The target is a DUF7768 domain-containing protein from Eubacteriales. Its binding site spans a charged helix face, a neighbouring strand and loops, including the end of the chain.

Target sequence: MKLIYICSPYRGDTESNAAKARGYCRFACREGVVPIAPHLIYPQFLDDDIPEERETAMHLGTELLKRCDELWVFGDRISEGMKAELEAAEKSGIKIRYFKERGGEIHEDMA

Starting nanobody: DVQLVESGGGLVQPGGSLRLSCAASGFTFSTYMMSWFRQAPGKEREFIGAIFSISGETYYADSEKGRFTISRDNSKNTLYLQMNSLRPEDTAVYYCAATRYGIGRSLEDYYYWGQGTLVTVSS

This is the structural model for those sequences.
């Protein structure tokens, strides 16, 4: 089974973004992959509002990404944190796939 | 329909310069890593270099000696290859290609290919 890094927004409306990210992970499970979403994990023990702890979370996320088979991007916008993850994926040779929601269902965007 | 259309090829003397363009349509150009390849007569298609989709950073094949520069303009959906100090050995069909893999050096890593533009460097 492939290990998939889940890339989606977190900062801002963190409760709403976390709920969406859980939905993306559920979608990935139905696709037969092993999802991992650092932005659902690291905030449980690292404070995103403390700059040193945010830097730590970003570094740990990058190390985790390097061990993943693919990076899956969800949502309509690319945040600064997502941009850093995308750049790391490109430099690490990790396949990037984009997904959009239409009518409450998630589909890969091949465009 | 996805299209990649190369242009700017032609006949040039050794030591000359050419700028190739690759016009893209039918996909979201800004999310794709773009690359240039070339194929000389009787040889396999070889990787020249690539430009990342997000960072805009470039990387080049080890054999590249700094005579070629890759750039992109996301507002115009266009990829460029600036070739300087051209030599007869640079005679080839030049192809642009697009992928969402990171560092994609193999032909099978690319989703879309242009039809190519011929560059002839004659002594």
């Amino acid at each position: 089974m492939k290990l998939i890094y889940i890339c989606s927004p977190y900062r801002g409306d963190t409760e709403s973004n976390a709920a969406k990210a859980r939905g993306y992970c559920r979608f990935a499970c139905r696709e037969g992959v092993v999802p991992i979403a650092p932005h659902l994990i690291y905030p449980q023990f690292l404070d995103d509002d403390i700059p040193e702890e945010r830097e730590t979370a970003m570094h740990l996320g990058t190390e985790l990404l390097k061990r993943c088979d693919e990076l899956w991007v969800f949502g309509d916008r690319i945040s600064e944190g997502m941009k850093a993850e995308l750049e790391a994926a490109e430099k690490s040779g990790i396949k990037i796939r984009y997904f959009k929601e239409r009518g409450g269902e998630i589909h890969e965007d091949m465009a | 329909d996805v299209q990649l259309v190369e242009s700017g090829g032609g006949l040039v003397q050794p030591g000359g310069s050419l700028r190739l363009s690759c016009a893209a349509s039918g996909f979201t150009f800004s999310t794709y890593m773009m690359s240039w390849f070339r194929q000389a007569p009787g040889k396999e298609r070889e990787f020249i270099g690539a430009i990342f989709s997000i960072s805009g950073e470039t990387y080049y094949a080890d054999s590249e000696k700094g005579r070629f520069t890759i750039s992109r303009d996301n507002s115009k959906n266009t990829l460029y290859l600036q070739m300087n100090s051209l030599r007869p050995e640079d005679t080839a069909v030049y192809y642009c290609a697009a992928t969402r893999y990171g560092i994609g050096r193999s032909l099978e890593d690319y989703y879309y290919w242009g039809q190519g533009t011929l560059v002839t460097v004659s002594s």

All structures and binding changes here are computed, and none has been checked by measurement. Each step edits the template, the best design so far. Numbering is sequential along each chain, and residues are the nanobody's unless marked as the target's.

## Step 1: Y101R

Problem: Is Y101R a good or bad idea for binding?

Solution: Neither, really. Predicted binding holds about steady, so the template stays. In CDR3, Tyr101 rests against target Lys95, which arginine only grazes. Ile54 also loses its packing against target Glu90, yet these losses appear to cost little.

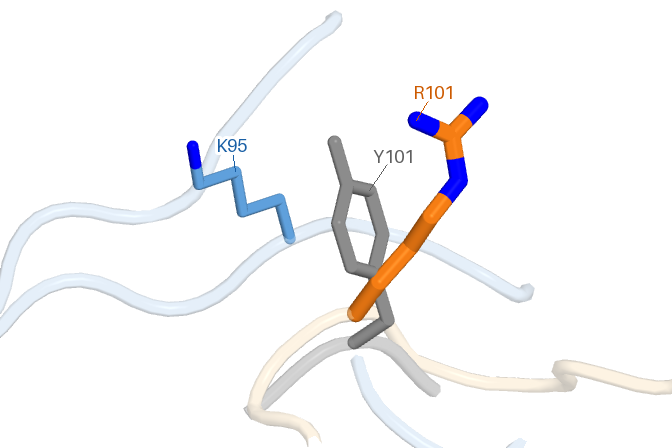
Y101R beside target Lys95, with the old side chain gray, the new one orange and target residues blue. Dashes in these pictures mark polar contacts in a single prediction; some don't hold up in repeat predictions, and the text doesn't count them.

## Step 2: S55R, E57Q, R100V

Problem: Are S55R, E57Q and R100V tolerated together?

Solution: No, predicted affinity falls sharply, and the variant has no reliable pose. In the template, Ser55 touches target Glu87, and Glu57 forms a salt bridge with target Lys91. Arg100 pairs backbones with target Ile96, lies against target Tyr98 and hydrogen-bonds to the backbone of target Asp109 and Ala111. Valine lacks that reach, though all three edits may contribute.

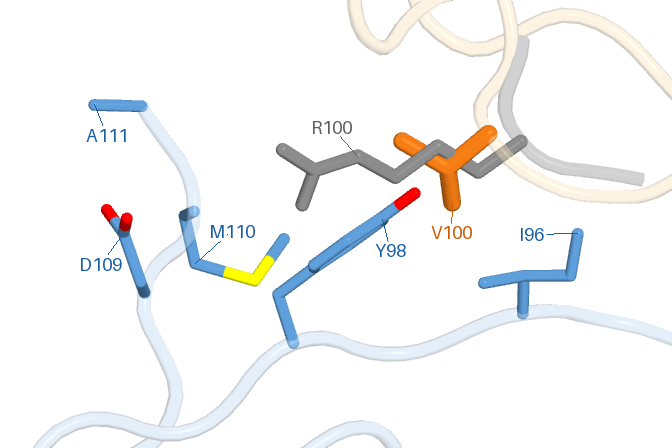
R100V overlaid on the template's pose, near target Ile96, Tyr98, Asp109 and Ala111.

## Step 3: S53G, E57K, I103P

Problem: Is the S53G, E57K, I103P variant better, worse or the same?

Solution: Far worse, by prediction, with no dependable pose. Glycine removes the Ser53 hydroxyl that bonds to target Glu90, and Lys57 would face a like charge in target Lys91. Ile103 only brushes the target, but proline could reshape CDR3.

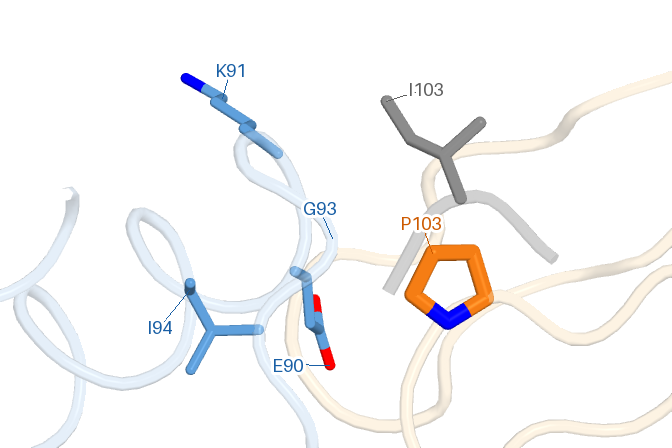
I103P near target Glu90, Lys91, Gly93 and Ile94.

## Step 4: S53T

Problem: How does the S53T variant bind compared with the template?

Solution: It is predicted to bind more weakly. Ser53, in CDR2, hydrogen-bonds to target Glu90 through both backbone and side chain. Threonine keeps a hydroxyl, so its extra methyl may crowd this spot, but the pose is too uncertain to tell.

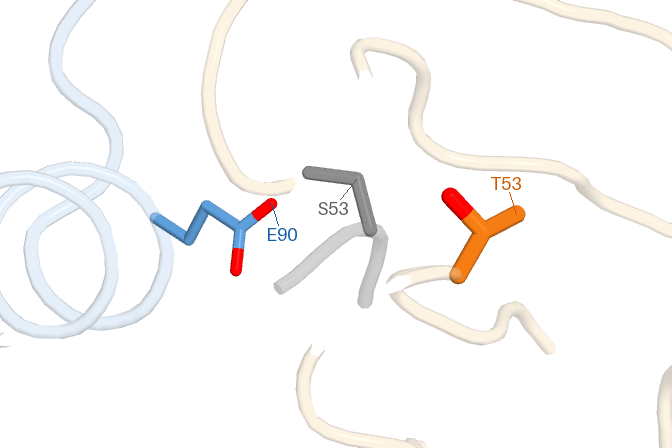
S53T overlaid on the template's pose, beside target Glu90.

## Step 5: R100K

Problem: Does R100K favour or disfavour binding?

Solution: It strongly disfavours predicted binding and leaves no trustworthy pose. Lysine keeps the positive charge, so charge alone seems insufficient. Arginine's flat, branched tip is probably better at spanning the backbone of target Asp109 and Ala111.

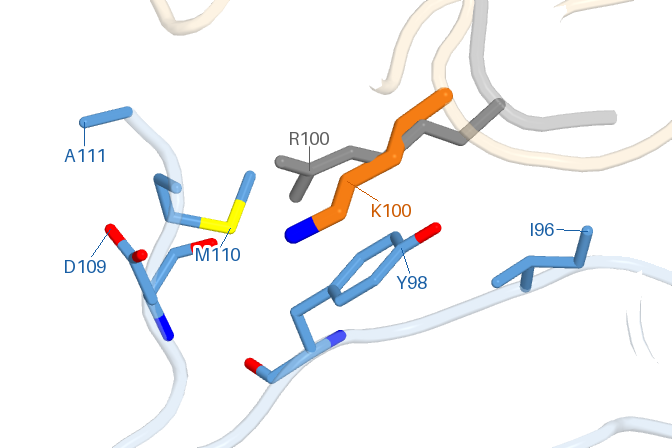
R100K overlaid on the template's pose, near target Tyr98, Asp109 and Ala111.

## Step 6: Y101I

Problem: Is Y101I an improvement or a regression?

Solution: A predicted improvement, and Y101I joins the template. Both tyrosine and isoleucine lean on target Lys95, so the contacts don't explain the gain. Isoleucine's preference for an extended backbone might help beside the target's strand.

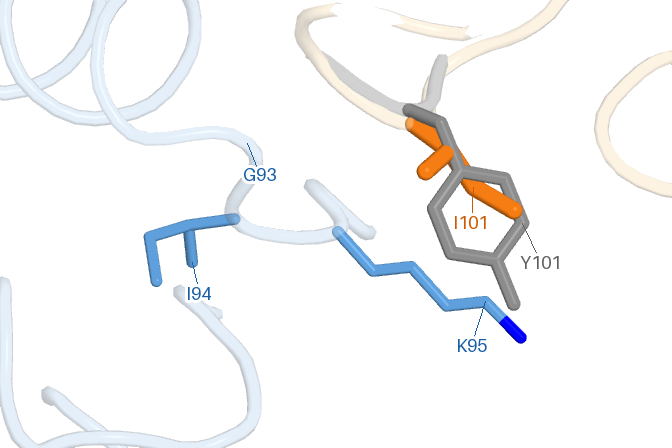
Y101I beside target Gly93, Ile94 and Lys95.

## Step 7: T31D, R100K, Y111D

Problem: T31D, R100K and Y111D: good idea or bad idea?

Solution: Bad idea; computed binding drops steeply, and the pose is uncertain. Thr31 sits against target Tyr98, and Tyr111 against target Met110. Charged aspartates probably suit these largely nonpolar partners poorly, although R100K alone could explain the loss.

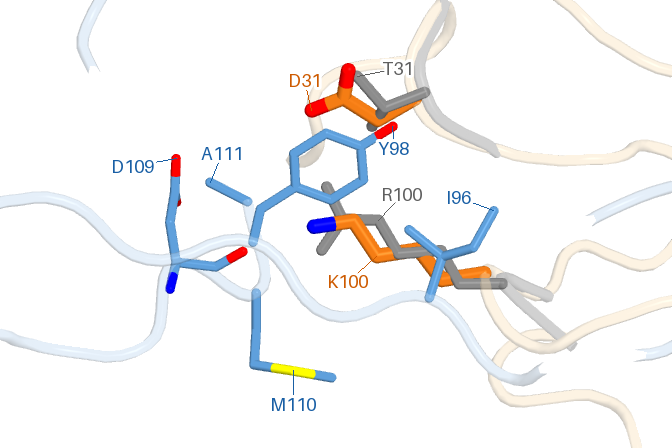
R100K and T31D overlaid on the template's pose, near target Tyr98, Met110 and Ala111.

## Step 8: F27Y, S55I, E57D

Problem: Can the template take F27Y, S55I and E57D without losing affinity?

Solution: No, the predicted loss is large, with no clear pose. Tyrosine adds a hydroxyl where Phe27 meets target Ala111, and isoleucine replaces polar Ser55 beside target Glu87. Aspartate shortens the side chain reaching for target Lys91. Their effects can't be separated.

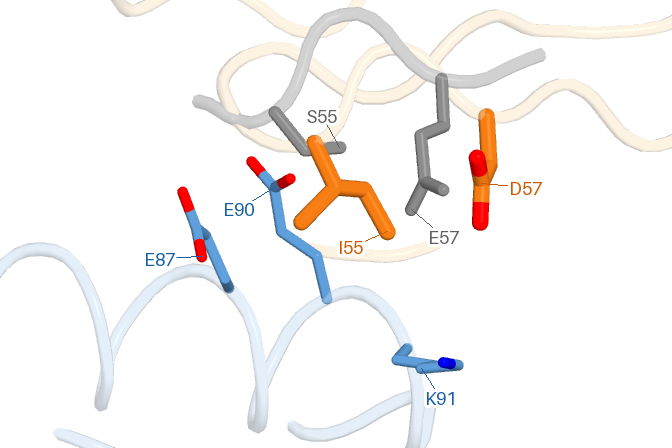
S55I and E57D near target Glu87, Glu90 and Lys91.

## Step 9: F27V, S53A, G56R

Problem: Do F27V, S53A and G56R leave binding better, worse or the same?

Solution: Better, by prediction, and all three enter the template. Ala53 gives up the side-chain bond to target Glu90 but keeps the backbone one, while Ser55 gains both kinds. Val27 touches target Ala111 as phenylalanine does, though Thr28 loses its bond to that residue's backbone. Position 56 makes no lasting contact before or after. The rearranged bonding around target Glu90 may explain the gain, but no single edit can claim it.

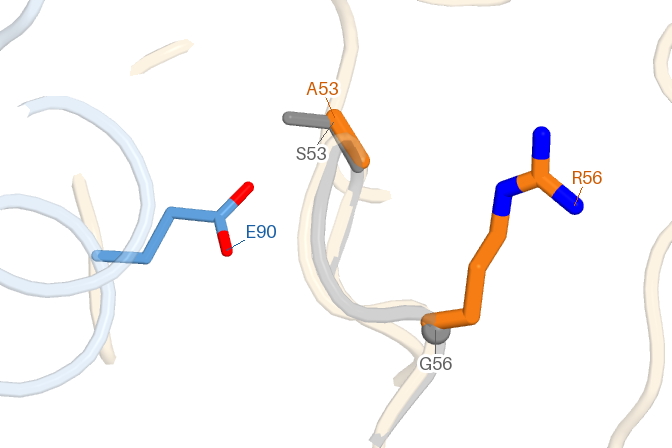
S53A and G56R, shown with target Glu90.

## Step 10: Y32L, R100N, G102L

Problem: How does binding compare after Y32L, R100N and G102L?

Solution: It is modelled as much weaker, without a reliable pose. Leu32 cannot make tyrosine's hydrogen bond to the backbone of target Met110, and Asn100 lacks arginine's length. Gly102 pairs backbones with target Ile94, and leucine's own effect there is unknown.

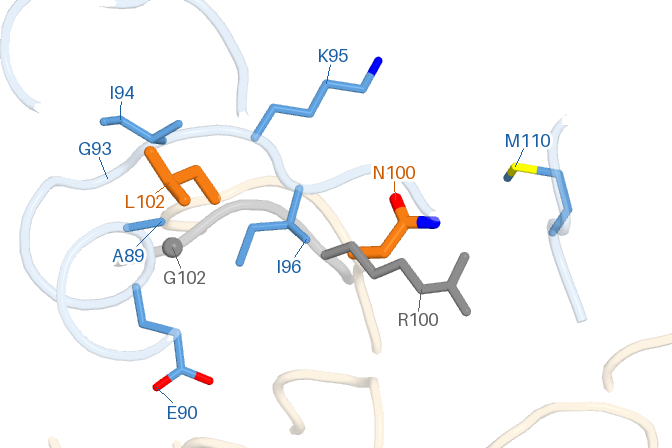
R100N and G102L overlaid on the template's pose, near target Ile94, Ile96 and Met110.

## Step 11: T28R, I54K, S55H

Problem: Do T28R, I54K and S55H favour or disfavour binding?

Solution: They heavily disfavour predicted binding, and no convincing pose emerges. Ile54 nestles among target Lys83, Leu86, Glu87 and Glu90, where lysine might partly bury its charge. Histidine could disrupt Ser55's bonds to target Glu90. Thr28 only skims target Ala111, so it has less to lose.

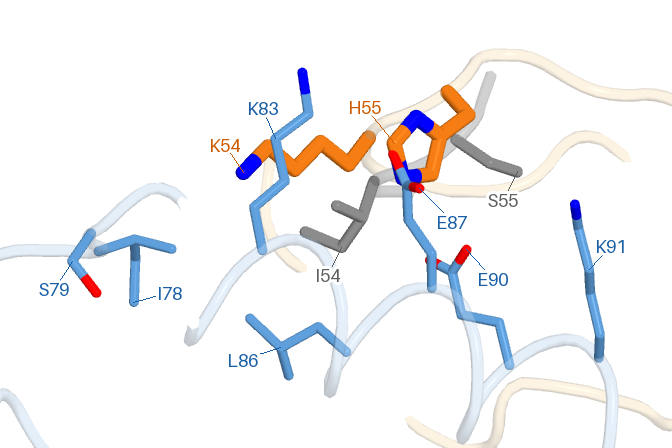
I54K and S55H overlaid on the template's pose, near target Lys83, Leu86, Glu87 and Glu90.

## Step 12: Y32M

Problem: Is Y32M an improvement or a regression?

Solution: A large predicted regression. Tyr32, in CDR1, hydrogen-bonds to the backbone of target Met110, whereas methionine finds no stable contact. Arg100 also loses its bond to target Ala111, suggesting that Tyr32 and Arg100 hold the target's chain end together.

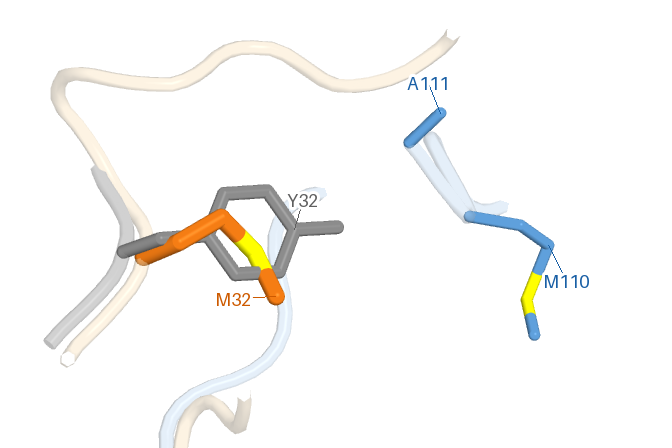
Y32M beside target Met110 and Ala111.

## Step 13: V27I, I54Q, I103Y

Problem: Are V27I, I54Q and I103Y a good or bad idea?

Solution: A bad one; expected affinity plunges and the pose is unresolved. Glutamine puts a polar amide where Ile54 meets target Leu86, possibly weakening the packing. The other edits add bulk where Val27 touches target Ala111 and Ile103 touches target Lys91 and Gly93, and may share the blame.

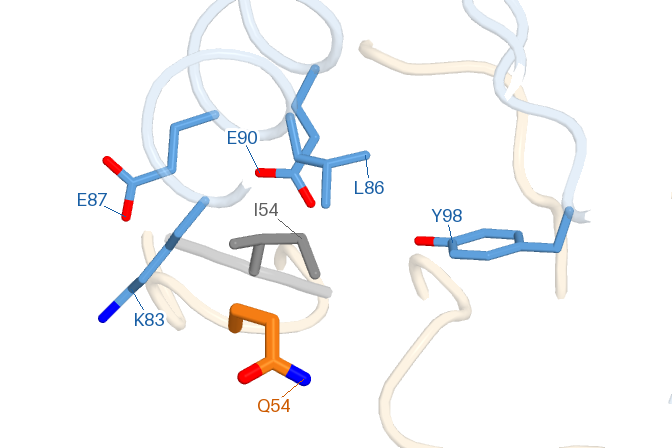
I54Q overlaid on the template's pose, near target Leu86, Glu90 and Tyr98.

## Step 14: I54Y, G102M, I103K

Problem: Are I54Y, G102M and I103K tolerated without loss of affinity?

Solution: Yes, predicted affinity even improves, and all three are carried forward. Tyr54 gives up isoleucine's contacts with target Lys83 and Glu87, keeps those with target Leu86 and Glu90, and adds a hydrogen bond to target Tyr98. Met102 trades glycine's backbone bond for packing across target Glu90, Gly93, Ile94 and Ile96. Lys103 stays against target Gly93 and now hydrogen-bonds to the backbone of target Lys91.

Elsewhere, Tyr112 gains a bond to the backbone of target Met110, and Glu57 loses its salt bridge. The added contacts plausibly outweigh the losses, with credit going to the edits as a set.

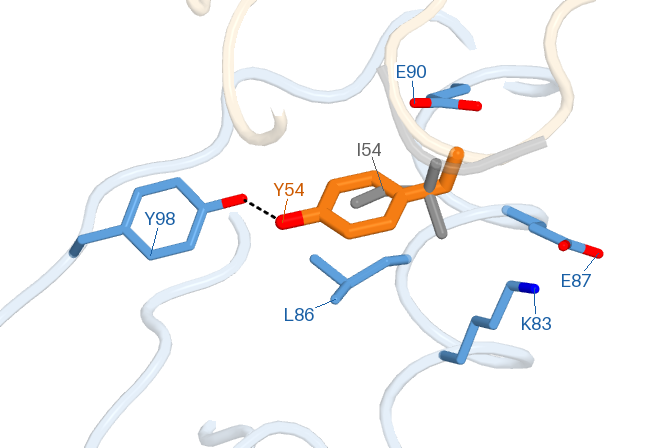
I54Y among target Lys83, Leu86, Glu87, Glu90 and Tyr98.

## Step 15: R100K, M102G, K103L

Problem: Is the R100K, M102G, K103L variant better, worse or the same?

Solution: Much worse, by prediction, with no settled pose. Glycine removes Met102's side-chain packing, and leucine cannot make Lys103's bond to target Lys91. Because R100K is costly by itself, the other edits' share is unclear.

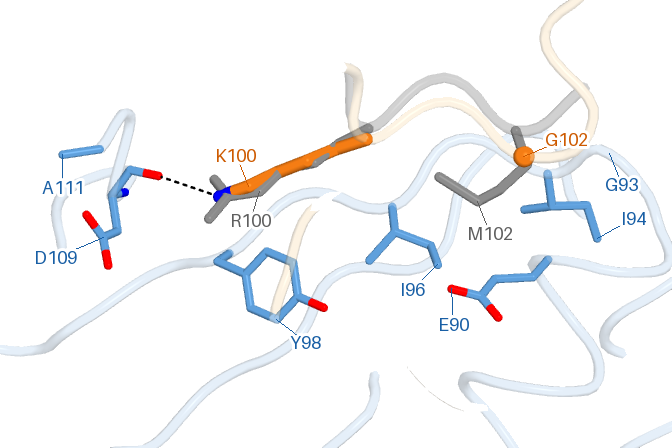
R100K and M102G near target Glu90, Ile96, Tyr98 and Asp109.

## Step 16: T28V, F52R, A53N

Problem: How does the T28V, F52R, A53N variant bind compared with the template?

Solution: Far more weakly in the prediction, and it cannot be placed reliably. Phe52 rests on target Glu90, and Ala53 bonds to it through the backbone. Arginine might attract glutamate, but losing the ring and enlarging position 53 could upset the fit. Thr28 has only a glancing contact at stake.

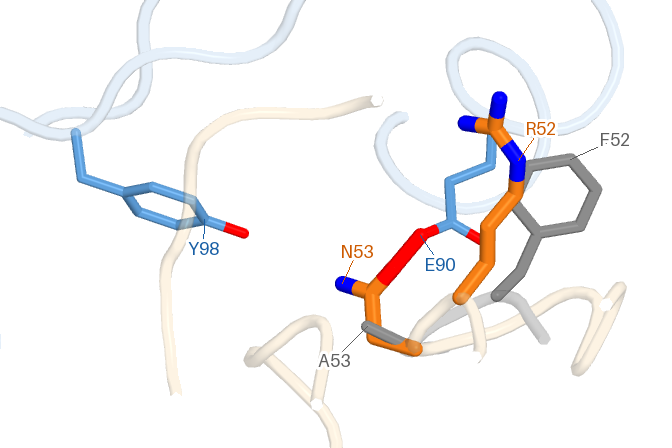
F52R and A53N near target Glu90 and Tyr98.

## Step 17: F52L, Y54S, R100N

Problem: Do F52L, Y54S and R100N make an improvement or a regression?

Solution: A severe predicted regression, with no firm pose. Leucine removes the ring lying on target Glu90, and serine is probably too short to replace Tyr54's contacts with target Leu86 and Tyr98. Asparagine likely forfeits Arg100's bonds to the target's chain end.

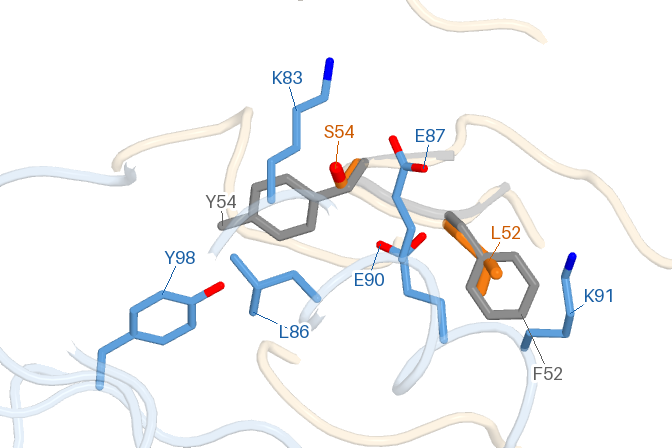
Y54S and F52L overlaid on the template's pose, near target Leu86, Glu90 and Tyr98.

## What this target wants

The best design comes from step 14 and is predicted to bind far better than the start. It carries F27V, S53A, I54Y, G56R, Y101I, G102M and I103K.

Final sequence: DVQLVESGGGLVQPGGSLRLSCAASGVTFSTYMMSWFRQAPGKEREFIGAIFAYSRETYYADSEKGRFTISRDNSKNTLYLQMNSLRPEDTAVYYCAATRIMKGRSLEDYYYWGQGTLVTVSS

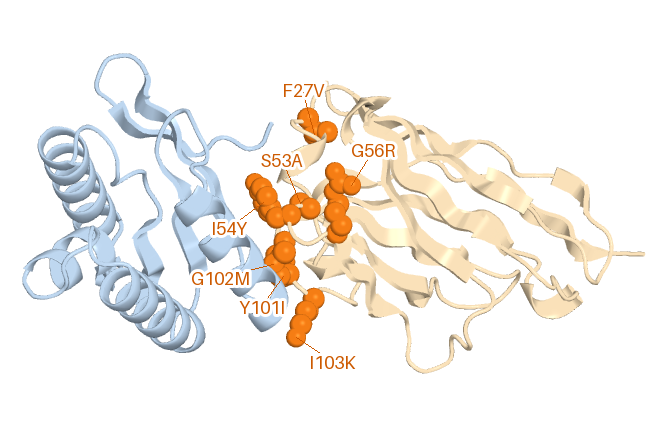
The final complex, with the target pale blue, the nanobody pale orange and side chains that differ from the start as orange spheres.

The predictions most clearly favour Arg100 and Tyr32, whose long side chains hydrogen-bond to the backbone at the target's chain end. Against target Lys95, they prefer branched, nonpolar Ile101 to tyrosine or arginine. Single edits support all three choices.

Around target Glu90, they favour aromatic Phe52 and Tyr54, a small residue at 53 and hydrogen-bonding Ser55. In CDR3, flexible, nonpolar Met102 supplies packing, and Lys103 donates a bond to the target's backbone. These preferences rest mostly on combined edits and are less certain.

The predictions argue against replacing Arg100, even with lysine, swapping Tyr32 for a nonpolar chain, or enlarging position 53 beyond serine. Although the site is rich in charge, the best design does without Glu57's salt bridge, so close packing and well-placed hydrogen bonds appear to matter more.